Scientist: The target is SsrA-binding protein from an Elusimicrobiota bacterium, with this sequence: MSKAQSKNILNTNRKAHHRYHILETVEAGIVLTGSEVKSAKTGGLNLSDSYAVLKNGEAWLLNCHIAPYAYDALGMRQAEPTRSRKLLLKKQEIAKMMSKAQAKGWTVIPVEVYVNEKGLVKVLLGLAQGKSGPDRRDDIKRKDLERELGRKYKLH

The starting design is a 94-residue minibinder: GLSPIEQRVIESGDKYPEEDEDELEALANEAYDDFQDYLKDKGLPEENLFLGFLYDEKEKRVLAVFRAKNKDGEDVYYAIKKDEDGKPIIEELD

Computed backbone of the complex, before any changes:
Amino acid sequence: MSKAQSKNILNTNRKAHHRYHILETVEAGIVLTGSEVKSAKTGGLNLSDSYAVLKNGEAWLLNCHIAPYAYDALGMRQAEPTRSRKLLLKKQEIAKMMSKAQAKGWTVIPVEVYVNEKGLVKVLLGLAQGKSGPDRRDDIKRKDLERELGRKYKLH
Amino acid sequence: GLSPIEQRVIESGDKYPEEDEDELEALANEAYDDFQDYLKDKGLPEENLFLGFLYDEKEKRVLAVFRAKNKDGEDVYYAIKKDEDGKPIIEELD
Repeated sequence: MSKAQSKNILNTNRKAHHRYHILETVEAGIVLTGSEVKSAKTGGLNLSDSYAVLKNGEAWLLNCHIAPYAYDALGMRQAEPTRSRKLLLKKQEIAKMMSKAQAKGWTVIPVEVYVNEKGLVKVLLGLAQGKSGPDRRDDIKRKDLERELGRKYKLH
Repeated sequence: GLSPIEQRVIESGDKYPEEDEDELEALANEAYDDFQDYLKDKGLPEENLFLGFLYDEKEKRVLAVFRAKNKDGEDVYYAIKKDEDGKPIIEELD
């Protein structure tokens, strides 16, 4: 509270806080179209069913819903609201997160999305320990989304 | 299996200058909008994927790299950069 309130929170993943102890956090950038930025800044972004995937030295945000900003006239060219989105992190940070998660049995989850003082949309990733045993349905959903990412990213 | 371009993008992640991540994000967001306009203007399929960055050693600048489809539905890779006047240049990668 002693620092200026320069952070504008766009969405918080309440499921993450309910199901996990968030032990460490890392800020990531996210690559968005201008339309997606406008939608996110006006309440159109929802993290509740999203997952973070760290693989091959890269980080992705999967199944994060960003509502279309345009209405009916633009619907014929509308981007997929839950498309996979590249997260921007240094490779060293990705490697550190993966190493800690594997060594300690932790999971990487999206915690919140906010706008920084430069007007850029940021995703806070958390290294998290489940408060109870593994959730099999959540694991299946995550693996399905990872498989879909693999198809779109590795086209022959 | 990753394409040669996709592999180059993954391998280049640590090899460009110590750019501020905010600057890279802003660059990529602007390039994304420019690339969407390019696809629309060319009448090409608008489905695309931002892959990351490559560093152009000759011009000493970062390129935003995308994958999209040609009219036959085949993957084509593009680099987005700016000319001296700040206008976008979109070039197909080989």

How does it sit on the target?

Colleague: Nothing here is measured; every structure and every effect on binding is a model's prediction. The binder's second helix lies across the target's V31, L88 and L120, with acidic side chains reaching target K118 and K122. Its first strand meets target K86 and Y153, and its first helix rests near target E58 and K91. Each variant is made from the best design so far, the incumbent, and compared with it.

Scientist: Does E25K, in the binder's second helix, favour or disfavour binding?

Colleague: It is predicted to disfavour binding strongly. E25 lies against target G29, L88 and L120 and forms a salt bridge with K122. With lysine, the model finds no reliable placement for the binder, possibly because a positive charge now faces K122. The starting design stays.

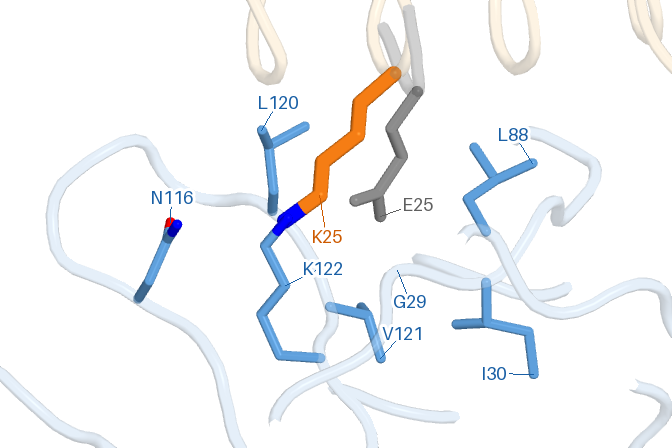
E25K overlaid on the earlier pose, with the old side chain gray, the new one orange, and target residues including L88, L120 and K122 blue. These views use one predicted model apiece and draw its polar contacts as dashes; the description keeps to bonds found in a majority of the models.

Scientist: Does binding survive E25L intact?

Colleague: Yes, and it is predicted to improve. Leucine gives up the salt bridge but still touches target G29, L88, L120 and K122, and adds V31. This largely nonpolar patch seems to suit a hydrophobic side chain better than either charge. E25L joins the incumbent.

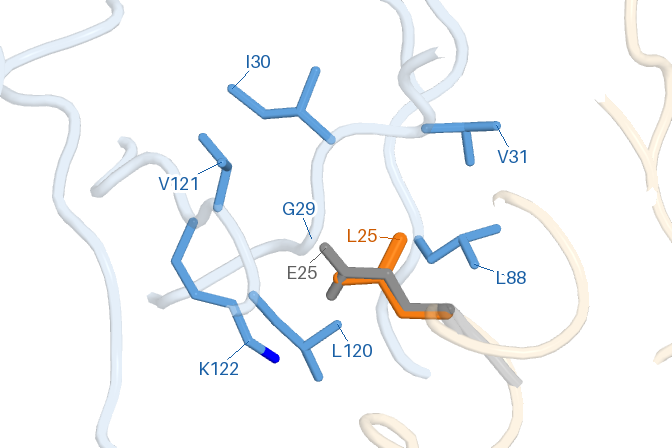
E25L among target G29, V31, L88, L120 and K122.

Scientist: Does the D22S variant, changed a turn earlier in that helix, retain less affinity than the incumbent?

Colleague: Yes, far less in the prediction. D22 forms salt bridges with target K118 and K122, hydrogen-bonds to N116 and touches L120. The serine variant has no dependable pose, plausibly because a small neutral group cannot balance those lysines.

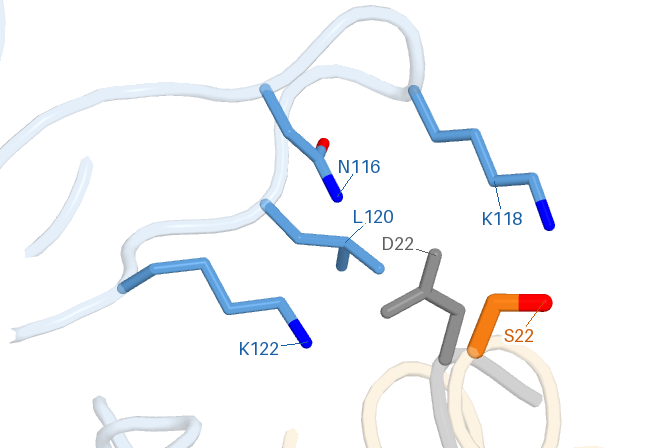
D22S overlaid on the earlier pose beside target N116, K118, L120 and K122.

Scientist: Is binding lower or higher after N29D, in the middle of the same helix?

Colleague: Much lower, as modelled. N29 hydrogen-bonds to the backbone of target L32, and with aspartate no convincing complex emerges. The two side chains have similar shapes, but aspartate lacks the amide's hydrogen-bond donor and brings a charge, which may be costly against the backbone.

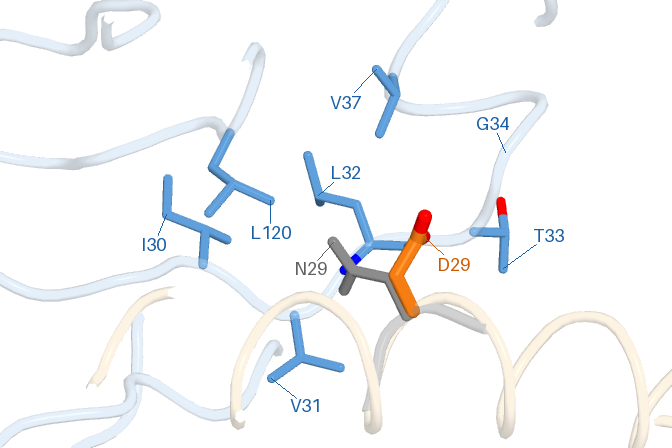
N29D overlaid on the earlier pose near target V31, L32 and T33.

Scientist: How does Y32L, a turn further along, compare with the incumbent in affinity?

Colleague: Its predicted affinity matches closely. Y32 lies against target V31, T33 and R83 and hydrogen-bonds to R83, whereas leucine touches target L32 and T33. Binder L2 also loses target L155, and binder Q36 loses T33. The bond to R83 appears dispensable, but with no gain, Y32 stays.

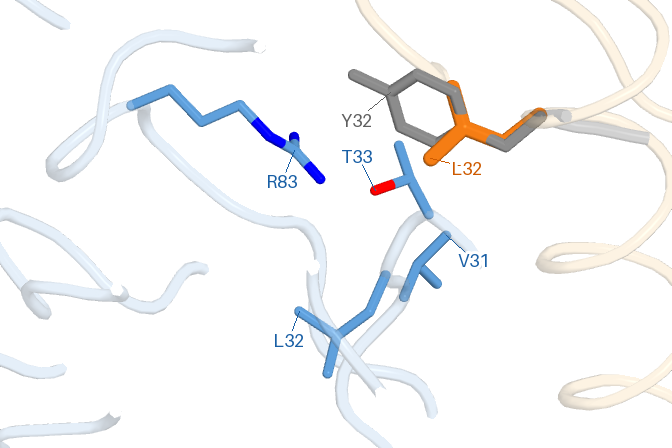
Y32L beside target V31, L32, T33 and R83.

Scientist: Would E46A, in the loop before the first strand, strengthen the binder's grip?

Colleague: No, computed binding stays roughly where it is. E46 touches target R77 in the starting design, but has no consistent partner in the incumbent, and alanine finds none either. The change is not kept.

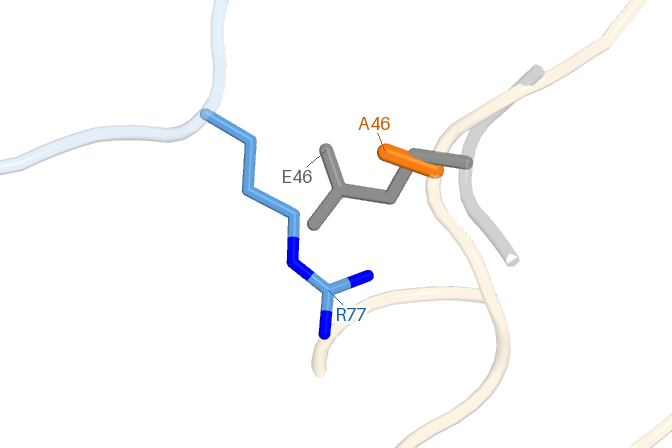
E46A shown with target R77.

Scientist: Back in the second helix, does D22K favour or disfavour binding?

Colleague: It heavily disfavours binding in the model. The aspartate's links to target N116, K118 and K122 give way to a binder that cannot be placed with confidence. Repulsion between the new lysine and the target's lysines is a likely contributor.

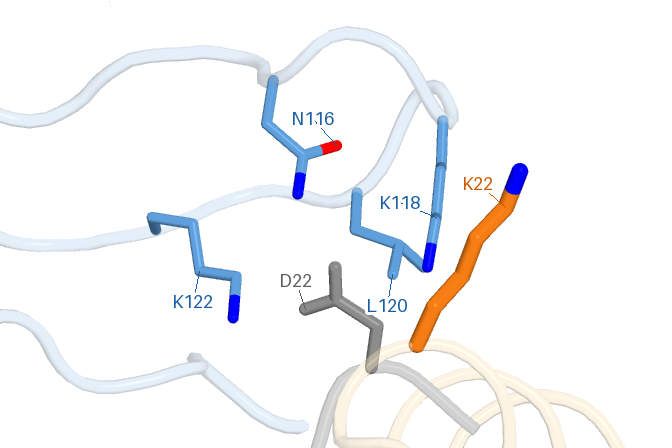
D22K overlaid on the earlier pose near target N116, K118 and K122.

Scientist: Does binding survive L2E, in the binder's opening loop, together with D22Q?

Colleague: No, it is expected to weaken sharply, and no trustworthy pose remains. In the incumbent, L2 touches target L155 while D22 pairs with target K118 and K122. Glutamine can hydrogen-bond but has no charge, which fits the other losses at 22. Still, the two changes come together, so L2E may share the blame.

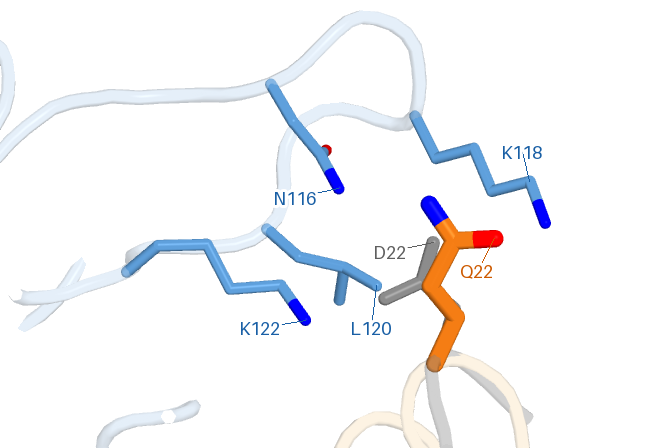
D22Q overlaid on the earlier pose beside target N116, K118 and K122.

Scientist: Does a variant with G1D at the binder's N-terminus and Y32W in the second helix retain less affinity?

Colleague: No, its predicted affinity is about the same. Position 1 only grazes target K154 and H156 either way. Tryptophan covers target V31, T33 and R83 and adds L32, but lacks tyrosine's hydrogen bond. Elsewhere, binder A28 loses target V31, binder L49 trades target W60 for K152, and binder L2 reaches target K154, whose charge now lies near binder R67. These shifts may offset each other, and neither change is kept.

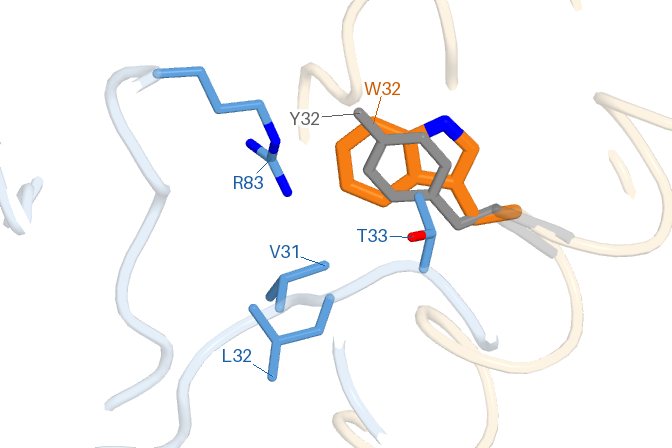
Y32W against target V31, L32, T33 and R83.

Scientist: Is binding lower or higher after E18D and E21T, in the loop before the second helix and at that helix's start?

Colleague: Higher, by prediction. E18 has no stable contact, but the shorter D18 touches target K90 and forms both a salt bridge with K91 and a hydrogen bond to its backbone. E21 bonds to the backbone of target K90 but sits near the like charge of target E93; T21 drops both interactions and rests against L89 and K90.

Nearby, binder G13 gains a backbone hydrogen bond to target K91, while binder D20 loses its salt bridge to K118. Better charge placement may explain the gain, though neither change can be credited alone. Both carry forward.

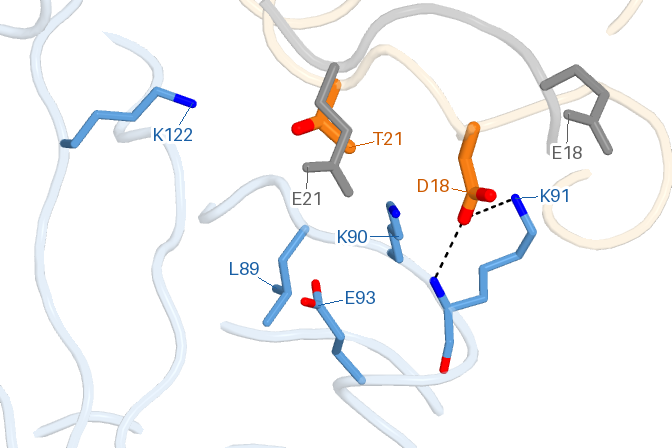
E18D and E21T beside target L89, K90, K91 and E93.

Scientist: How does L51A, in the binder's first strand, compare with this new incumbent?

Colleague: It falls short in predicted affinity. Alanine keeps the backbone hydrogen bond to target K86 but no longer reaches Y153, suggesting that leucine's nonpolar bulk is useful. Binder L2, I10 and G13 lose contacts too, and a new salt bridge from binder D14 to target K91 apparently does not compensate. L51 stays.

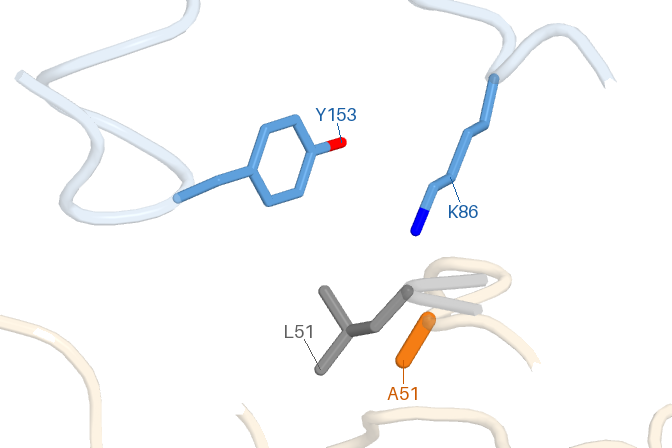
L51A with target K86 and Y153.

Scientist: Would D22N, in the second helix, strengthen the grip?

Colleague: No, the modelled grip weakens greatly, with no well-defined complex. Asparagine is nearly the same size as aspartate and would avoid D22's like charge near target E27, yet it cannot form salt bridges with K118 and K122. This is the clearest sign that the negative charge itself matters.

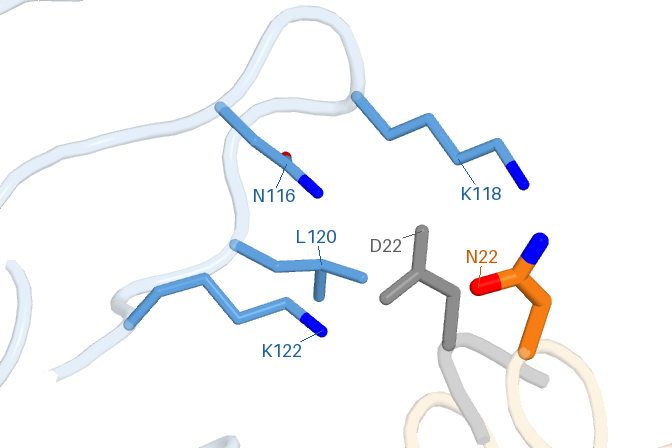
D22N overlaid on the earlier pose among target N116, K118, L120 and K122.

Scientist: Does N29F, further along that helix, favour or disfavour binding?

Colleague: It disfavours predicted binding by a wide margin, and the binder's placement becomes uncertain. Phenylalanine cannot make asparagine's hydrogen bond to the backbone of target L32, and its ring may crowd the site. Taken with N29D, this points to a need for a small, neutral, polar side chain.

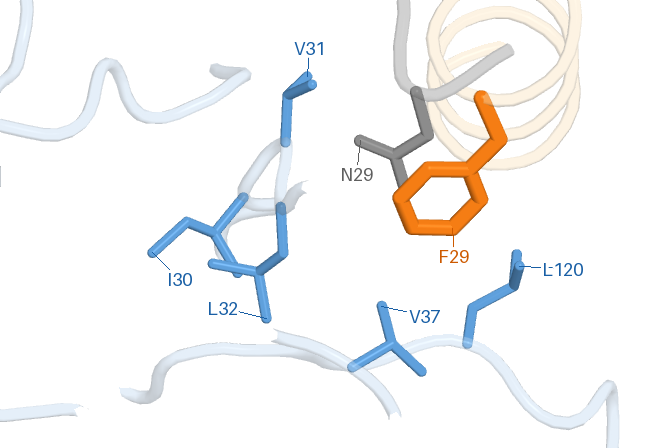
N29F near target I30, V31, L32, V37 and L120.

Scientist: Does binding survive D33H, one turn on, intact?

Colleague: Yes, essentially intact in the model. D33 hydrogen-bonds to the backbone of target G34, while histidine has no lasting contact, and binder Y32 also loses its bond to target R83. Neither bond seems essential. The incumbent keeps D33.

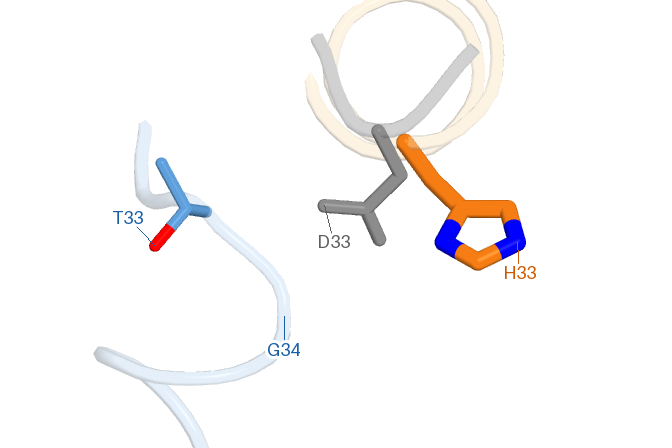
D33H beside target T33 and G34.

Scientist: Does the G13R variant, changed in the binder's first helix, retain less affinity?

Colleague: No, it is predicted to hold more. Glycine offers only a backbone hydrogen bond to target K91. Arginine instead lies along K91, forms a salt bridge with target E58 and hydrogen-bonds to the backbone of L89. Its reach and charge seem to outweigh the contacts lost between binder I10 and target E58, and binder F53 and target L88. G13R joins the incumbent.

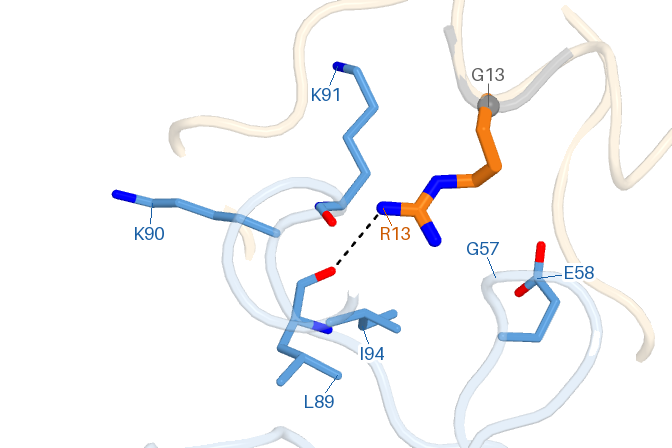
G13R with target E58, L89, K90 and K91.

Scientist: Is binding lower or higher after L2F, in the binder's opening loop?

Colleague: Far lower, as computed, with no reliable bound arrangement. L2 only brushes target N56 and Y153 in the incumbent, so the contacts do not explain such a large loss. L2 stays.

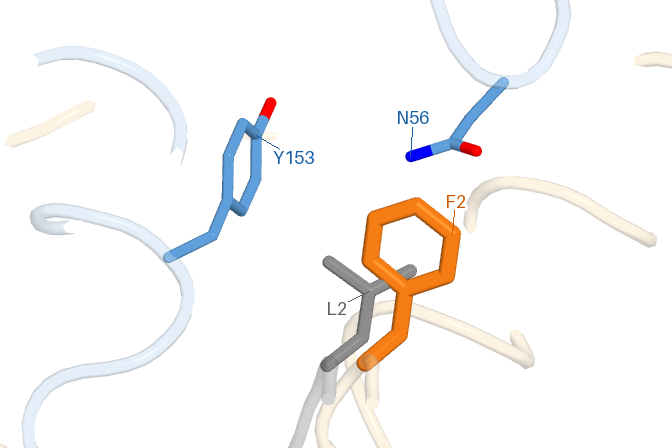
L2F overlaid on the earlier pose near target N56 and Y153.

Scientist: Which design comes out best overall?

Colleague: The one carrying G13R, E18D, E21T and E25L. Its predicted binding is far better than the starting design's, and its interface is modelled with confidence. Its sequence is: GLSPIEQRVIESRDKYPDEDTDELLALANEAYDDFQDYLKDKGLPEENLFLGFLYDEKEKRVLAVFRAKNKDGEDVYYAIKKDEDGKPIIEELD

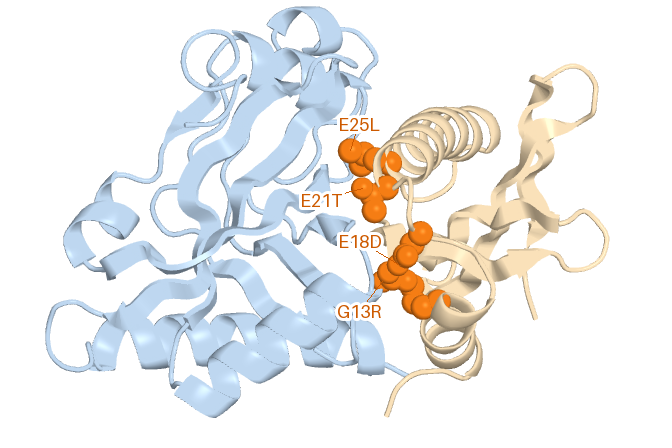
The whole final complex, with the target pale blue, the binder pale orange, and side chains that differ from the start as orange spheres.

Scientist: What does this target want from a binder?

Colleague: The predictions favour a helix with a hydrophobic side chain between two specific polar ones. Leucine at binder position 25 fits the patch around target V31, L88 and L120. On one side, aspartate at 22 meets target K118 and K122; on the other, asparagine at 29 bonds to the backbone of target L32.

Around that core, they favour arginine at binder position 13 reaching target E58, the pair D18 and T21 along target L89 to K91, and leucine at 51 against target Y153. Binder positions 1, 32, 33 and 46 tolerate the changes tried, without benefit. The predictions argue against neutralising or reversing the charge at 22, putting lysine at 25, placing an acid or a bulky ring at 29, and trimming 51 to alanine. Phenylalanine at 2 is also one to avoid, although the reason is unclear.